A leucine on a short loop between two strands is the centre of this site, with an arginine just before it and a histidine just after. It belongs to the target, an anti-sigma factor from unclassified Bosea, and the binder is a 91-residue helical minibinder. Anti-sigma factors restrain the sigma factors that direct RNA polymerase to promoters. The structures and the binding outcomes described here are all computed predictions; none has been measured.

Target: MTGSARDTLLARDLLSAHLRSLQQESPIQVASSDAHTVKPWFAGKVDFSPEVRDLAAQGYPLLGGRLDTIAGRRVGVLVYKRRLHLINVFAWASDAPDTAPALTKRNGYNLLSWTRGGVVYTAVSDLDGDELKQLSQML

Starting binder: SREEEVEEIRREILEGFRLQREIEEGGGSEEERRRFEELARRLEESFERLAAPPPRPEDVRLFWLLKAFLRYAGRSERFEGSFRRIDEALA

Co-folded model of the target and the binder:
Amino acid sequence: MTGSARDTLLARDLLSAHLRSLQQESPIQVASSDAHTVKPWFAGKVDFSPEVRDLAAQGYPLLGGRLDTIAGRRVGVLVYKRRLHLINVFAWASDAPDTAPALTKRNGYNLLSWTRGGVVYTAVSDLDGDELKQLSQML
Amino acid sequence: SREEEVEEIRREILEGFRLQREIEEGGGSEEERRRFEELARRLEESFERLAAPPPRPEDVRLFWLLKAFLRYAGRSERFEGSFRRIDEALA
């Protein structure tokens, strides 16, 4: 499987997970009453420590976190909201070097991917791409 | 009742996703394709009714699901203006 074909399958799987979260009663398994709850909740559940910040003052409240499965792999998910847009930030450990955010689009949804500090993040939302990039800069 | 209408639309959305996945994986029978087309048309009509100004805040999750389905089905282009209007009205 080529890298382009793998990236296409990954994008499809991430979008599917996003759409499934919209169908669930709740998109989170741990609620954010403050940022101190979500980050420690991931300890022992994933093999990395995600960047977790409550950005409510900037218009991107953190709703909480959950675990999910992407391509057979356990991932962490940070769940944000901006106005009426749900934002799932999928995260998993990676040996890849840091990268700037790269935006792709699929079926009216934006997928923004970046690597920072040994963690790959992909934000999935129908929020405007520039606003999604703003979120990535503030995490 | 209103609750029954909302639940019916939700069920139709889930069925629409199921049918589209089967059509994509197996090519879909003529009956499945026809059923999908009829279902998608009903969901377009449901969206138009719910999106009528003013949109109601209690419908936000249903709008998420309808938007997701219409986009996934490739039927969202003529509704994109309404999606933005609802976003602005309920933000």

The leucine is Leu84. In the starting model it meets the binder's Val60, Trp64 and Leu90. The binder's helix 3 lies at the heart of the interface: Arg61 hydrogen-bonds to the backbone of the target's Leu22 and Gln24, Leu65 rests against Leu22 and Gln23, and Lys67 and Arg71 form salt bridges with Asp126. Helix 1 adds Arg10 and Leu14 at the target's Gln23, while Asp87 on helix 4 reaches His85.

## Variant 1: E7R

Problem: Glu7 sits on the binder's helix 1 and has no lasting contact with the target. What does reversing its charge do?

Solution: The swap scores level with the running best, which stays as it is. Arg7 makes no lasting target contact either, so a neutral result is unsurprising.

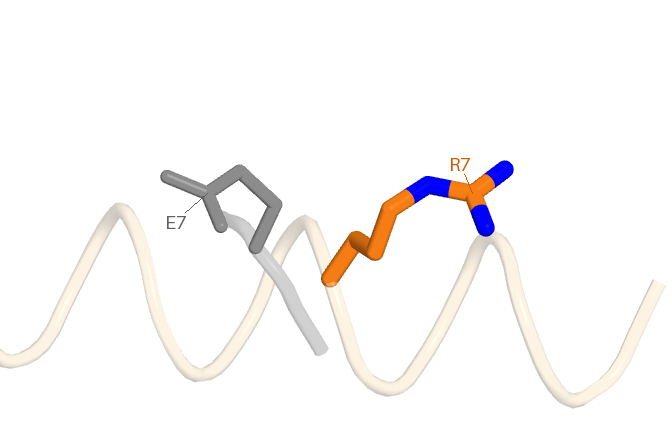
E7R on the binder, old side chain gray and new one orange; target residues are blue in these close-ups, but none is near enough to be drawn here. Only one of the repeated predictions is pictured each time, with dashes for its possible hydrogen bonds; the text follows the consensus of the predictions, so the two can differ.

## Variant 2: V60E, A91P

Problem: Val60, on helix 3, lies against the target's Leu84, and Ala91, at the chain's end, touches Arg83. What happens when they become glutamate and proline together?

Solution: The pair scores above the running best and replaces it. Glu60 keeps the contact with Leu84 and adds a salt bridge to the target's Lys81, while Pro91 loses Arg83. The new charge pairing probably helps, though the two swaps are not tested apart.

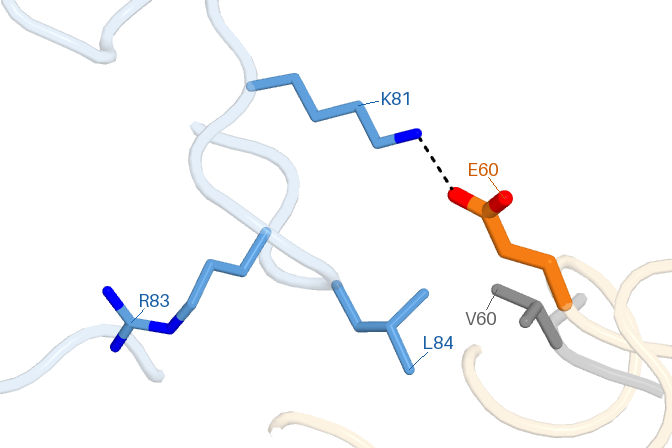
V60E on the binder, with the target's Lys81, Arg83 and Leu84.

## Variant 3: D87N

Problem: Asp87, on helix 4, now forms a salt bridge with the target's Arg83 and hydrogen bonds to His85 and the backbone of Leu84. Does it need its charge, or is the similarly shaped asparagine enough?

Solution: The modelled interaction gets weaker, and aspartate stays. Asn87 still touches Arg83 and Leu84 and keeps the backbone hydrogen bond, but the salt bridge and the His85 contacts are gone. Losing the negative charge beside an arginine is the likely cost.

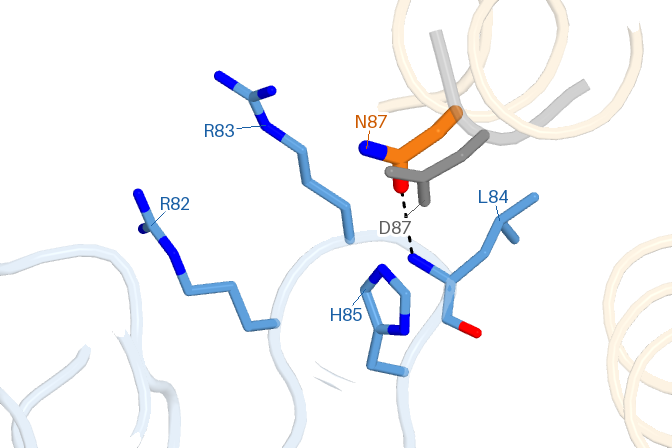
D87N on the binder, with the target's Arg82, Arg83, Leu84 and His85.

## Variant 4: F17Y

Problem: Phe17, on helix 1, lies against the target's Gln23. Can the ring carry a hydroxyl?

Solution: This variant is predicted to bind worse, so Phe17 remains. Tyr17 shifts its contact from Gln23 to the target's Leu19. Elsewhere the binder's Arg12 gains a salt bridge with the target's Glu25, and Arg61 and Arg71 gain backbone hydrogen bonds, while Asp87 loses its bond to His85. Perhaps the added polarity suits this spot poorly, but the mixed contacts don't settle it.

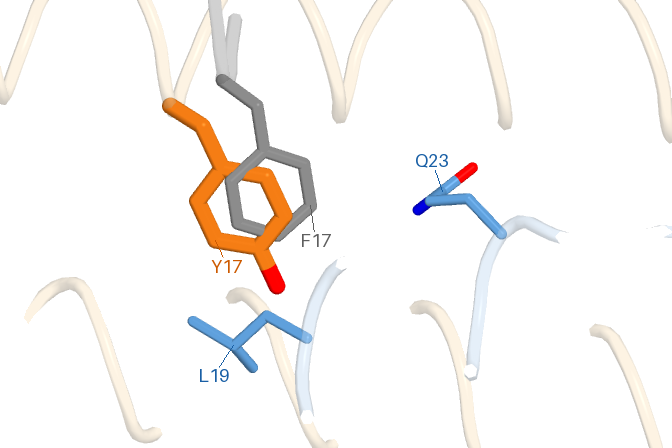
F17Y on the binder, with the target's Leu19 and Gln23.

## Variant 5: L90R

Problem: Leu90, near the binder's C-terminus, makes a greasy contact with the target's Leu84. What does a long, positively charged side chain do there?

Solution: Arginine scores above the running best and is carried forward. Arg90 still covers Leu84, even though it comes near the target's Lys81, which has the same charge. The binder's Arg61 gains a hydrogen bond to the backbone of Glu25, and Phe63 now touches Leu84. The direct contacts of Arg90 alone don't explain the gain.

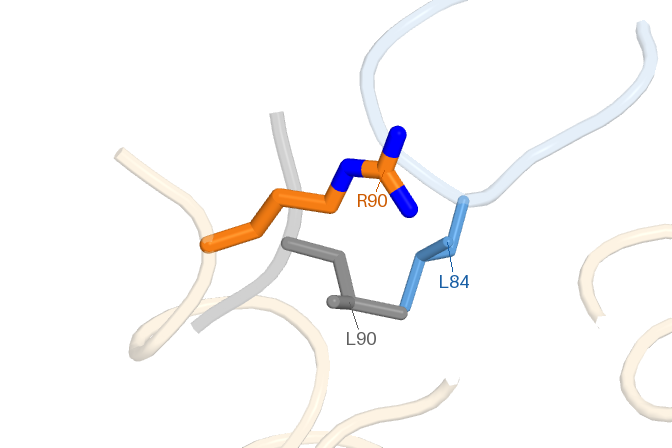
L90R on the binder, the old binder laid onto the new pose, with the target's Leu84.

## Variant 6: F17T, R61D, D87L

Problem: Three contact residues change at once. Phe17 touches the target's Gln23; Arg61 hydrogen-bonds to the backbone of Gln24 and Glu25; Asp87 holds Arg83, His85 and the backbone of Leu84. Can threonine, aspartate and leucine stand in?

Solution: The variant scores far below the running best, and all three swaps are dropped. The model no longer places the binder reliably, so there are no new contacts to interpret. Removing a ring and two charged partners together plausibly costs a lot, but the damage can't be divided among them.

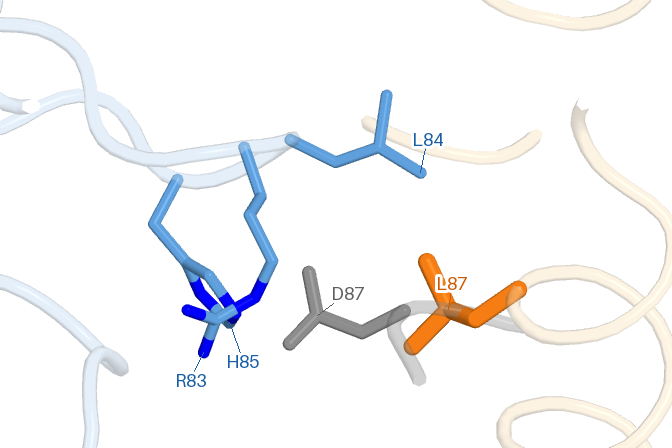
D87L on the binder, with the target's Arg83, Leu84 and His85.

## Variant 7: R71Y

Problem: Arg71, on helix 3, forms a salt bridge with the target's Asp126 and also touches Gly108 and Tyr109. Can an aromatic ring take over?

Solution: The modelled interaction gets much weaker, and arginine stays. Tyr71 retains only Gly108, and the binder's Arg61 loses its hydrogen bond to the backbone of Glu25. The likeliest reason is the lost positive charge opposite Asp126.

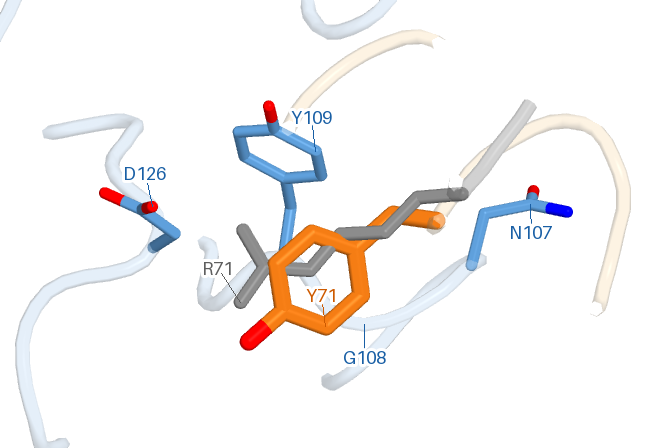
R71Y on the binder, with the target's Asn107, Gly108, Tyr109 and Asp126.

## Variant 8: E60V, G81P, R90L

Problem: Two earlier swaps are reversed, and the binder's Gly81, which has no lasting target contact, becomes proline. Glu60 pairs with the target's Lys81 and touches Leu84; Arg90 also covers Leu84. Does the interface hold without them?

Solution: The variant is predicted to bind far worse and is set aside. Val60 and Leu90 both still touch Leu84, but the salt bridge to Lys81 disappears, as does Arg61's hydrogen bond to the backbone of Glu25. Lost charge pairing may contribute; the share due to proline, which can strain a helix, is unknown.

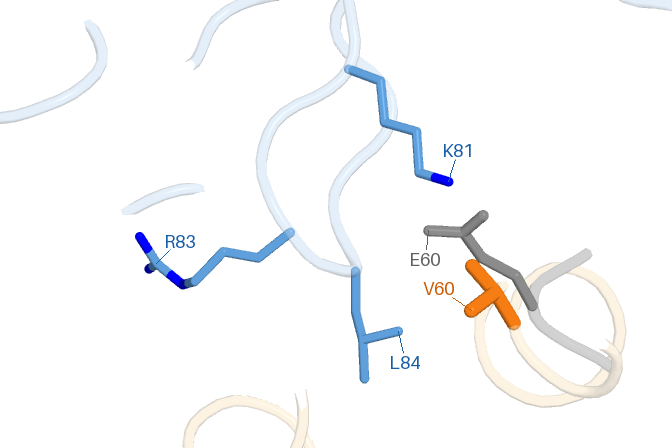
E60V on the binder, with the target's Lys81, Arg83 and Leu84.

## Variant 9: Y72E

Problem: Tyr72, on helix 3, rests against the target's Leu19. What if the ring gives way to a charged, flexible side chain?

Solution: Glutamate scores above the running best and takes its place. Glu72 still touches Leu19 and adds a hydrogen bond to the target's Asn107. That extra polar contact is a plausible source of the gain.

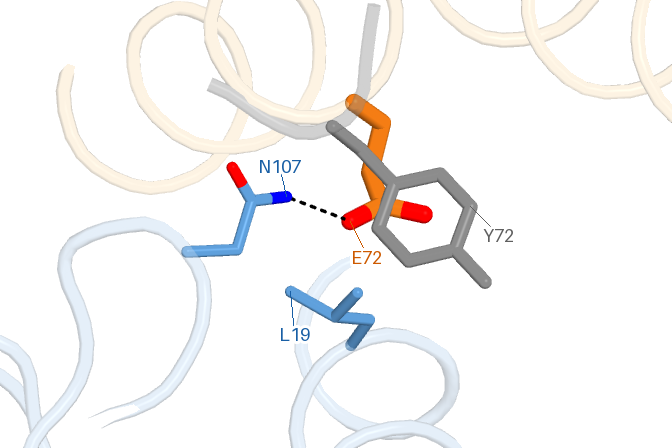
Y72E on the binder, with the target's Leu19 and Asn107.

## Variant 10: R71Y, E72H

Problem: Arg71 has its salt bridge to the target's Asp126, and its own backbone hydrogen-bonds to Asn107. Its neighbour Glu72 touches Leu19 and Asn107. Can two rings, tyrosine and histidine, replace them?

Solution: The pair scores far below the running best, so neither swap is kept. Tyr71 touches Gly108, Tyr109 and Asp126 but has no salt bridge; His72 keeps Leu19 and loses Asn107. The binder's Arg10 gains a hydrogen bond to the backbone of Gln23, without rescuing the result. The missing charge at position 71 again looks costly, while histidine's part stays unresolved.

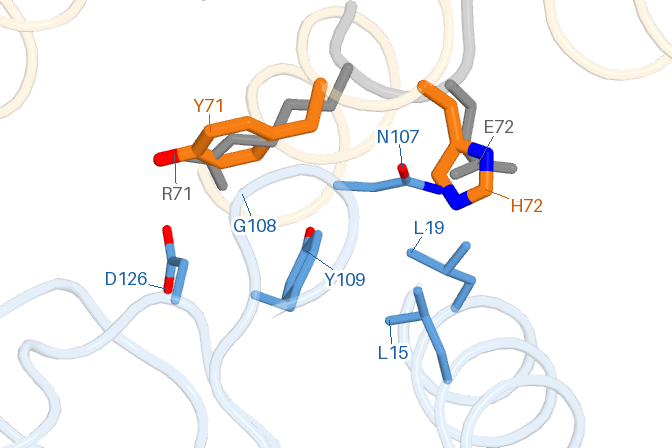
R71Y and E72H on the binder, with the target's Leu15, Leu19, Asn107, Gly108, Tyr109 and Asp126.

## Variant 11: L65F

Problem: Leu65, on helix 3, rests against the target's Leu22 and Gln23. Is there room for a larger hydrophobic side chain?

Solution: The modelled interaction gets much weaker, and leucine stays. Phe65 touches the same two residues, and Trp64 gains contacts with Leu84 and His85. Yet Phe17 loses Gln23, Glu60 loses some contact with Lys81, and Lys67 loses a hydrogen bond to the backbone of Leu84. The extra bulk may disturb its surroundings.

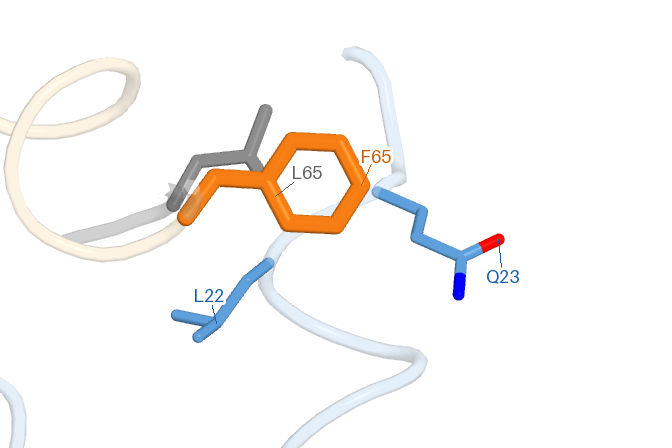
L65F on the binder, with the target's Leu22 and Gln23.

## Variant 12: L14V, E60D

Problem: Both swaps shorten a side chain. Leu14, on helix 1, touches the target's Gln23; Glu60 pairs with Lys81 and touches Leu84. How much does length matter?

Solution: The variant is predicted to bind far worse and goes no further. Val14 has no lasting target contact. Asp60 keeps its salt bridge and Leu84 but touches Lys81 less closely; Ile86 gains Leu84 while Pro55 loses it. Shorter reach is a reasonable suspect, though neither swap can be blamed alone.

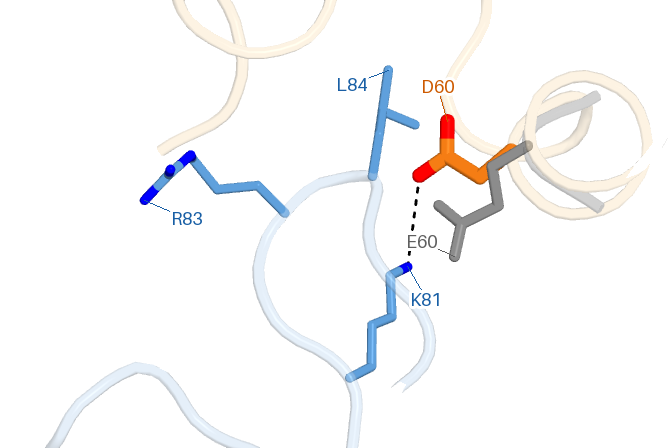
E60D on the binder, with the target's Lys81, Arg83 and Leu84.

## Variant 13: Q20H, W64Y, A68I

Problem: Trp64 hydrogen-bonds to the backbone of the target's Leu84 and touches Leu22, Lys81 and Leu86. Ala68 only grazes the target, and Gln20 has no lasting contact. What do tyrosine, isoleucine and histidine do at these places?

Solution: The trio scores above the running best and is carried forward. Tyr64 reaches Leu22, Leu84, His85, Leu86 and Asp126, with a hydrogen bond to Asp126; Ile68 lies against Leu22; His20 stays without lasting contact. Some neighbouring contacts form and others vanish. A ring with a polar group, plus a larger greasy side chain at 68, may explain the gain, but the three swaps are not separated.

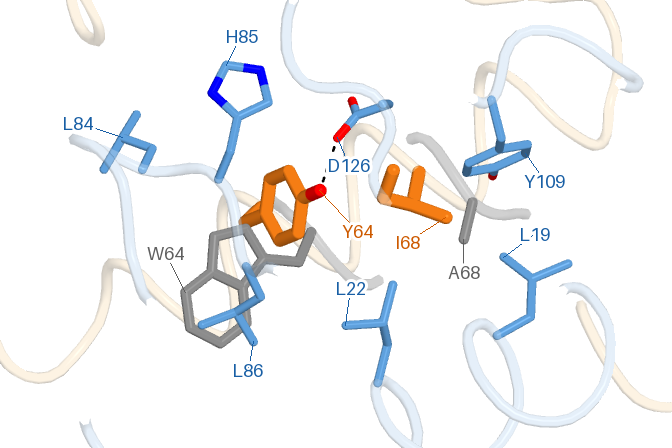
W64Y and A68I on the binder, with the target's Leu19, Leu22, Leu84, His85, Leu86, Tyr109 and Asp126.

## Variant 14: Y64Q

Problem: Tyr64 now touches five target residues and hydrogen-bonds to Asp126. Would glutamine, polar but without a ring, serve as well?

Solution: It scores far below the running best, and tyrosine stays. The binder's placement becomes unreliable, so new contacts can't be read. Losing the aromatic surface is the likely problem.

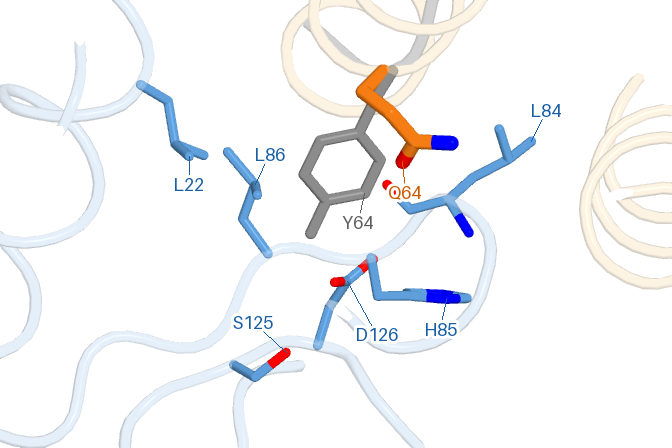
Y64Q on the binder, laid onto the earlier design's pose, with the target's Leu22, Leu84, His85, Leu86, Ser125 and Asp126.

## Variant 15: K67R, I86T

Problem: Lys67, on helix 3, makes only slight contact with the target's Asp126, and Ile86, on helix 4, only slight contact with Leu84. Do arginine and threonine improve on them?

Solution: The pair is predicted to bind worse, and the running best is unchanged. Yet Arg67 forms a salt bridge with Asp126, Thr86 touches Leu84, and Arg61 gains a hydrogen bond to the backbone of Ser21. These contacts don't explain the decline.

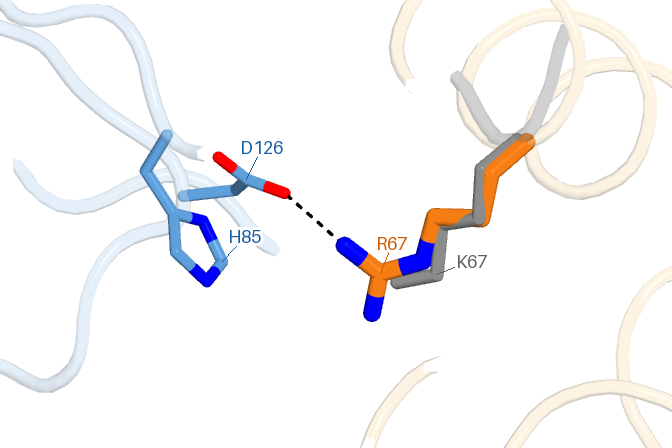
K67R on the binder, with the target's His85 and Asp126.

## Variant 16: E60Y

Problem: Glu60 forms its salt bridge with the target's Lys81 and touches Leu84. Can a large aromatic side chain replace it?

Solution: The modelled interaction gets much weaker, and glutamate stays. The model gives no dependable placement for Tyr60. Losing the negative charge facing Lys81 is the probable reason.

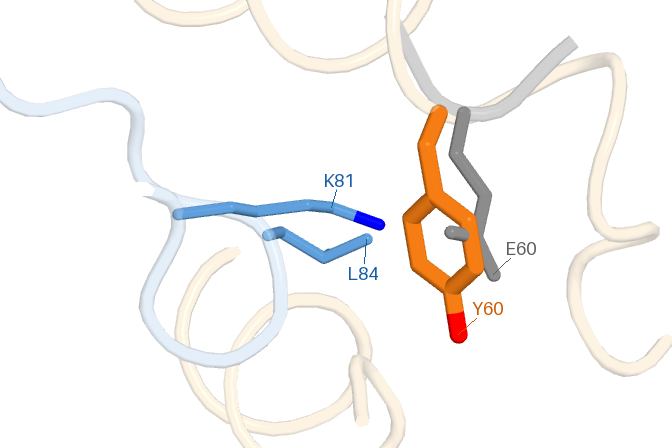
E60Y on the binder, laid onto the earlier design's pose, with the target's Lys81 and Leu84.

## The final design and what this target wants

The best design overall is the one reached with Q20H, W64Y and A68I, which also carries V60E, A91P, L90R and Y72E. It scores far above the starting design.

Final binder: SREEEVEEIRREILEGFRLHREIEEGGGSEEERRRFEELARRLEESFERLAAPPPRPEDERLFYLLKIFLREAGRSERFEGSFRRIDEARP

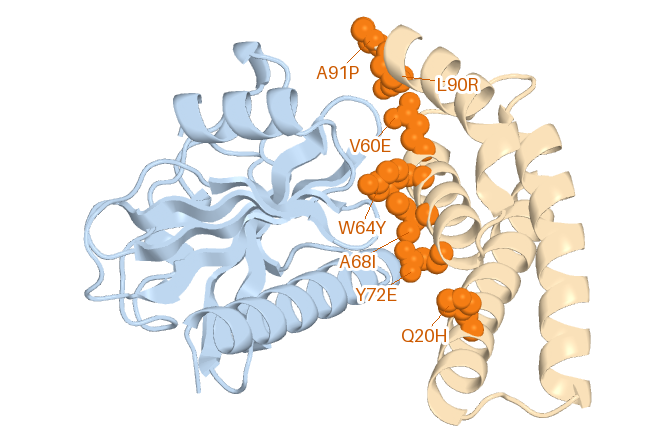
The whole final complex, target pale blue and binder pale orange, with the side chains that differ from the start shown as orange spheres.

The predictions favor a binder that covers the target's Leu84 and matches the charges around it. Position 60 favors glutamate, facing Lys81; valine, aspartate and tyrosine all do worse there, though only tyrosine is tested alone. Position 87 favors aspartate beside Arg83, and position 71 favors arginine opposite Asp126. Avoid neutral replacements at these last two.

Position 64 favors an aromatic side chain; tyrosine serves well, and glutamine does not. Position 65 favors leucine over bulkier phenylalanine, and position 17 favors phenylalanine over tyrosine. Isoleucine at 68 comes with a gain, but not one it can claim alone. Position 72 favors glutamate over tyrosine, and position 90 favors arginine over leucine, for reasons the contacts leave open.

Keeping Leu14 and Arg61 is prudent, although their replacements are tested only alongside others. Finally, an added contact is no guarantee: K67R with I86T gains a salt bridge and is still predicted to bind worse.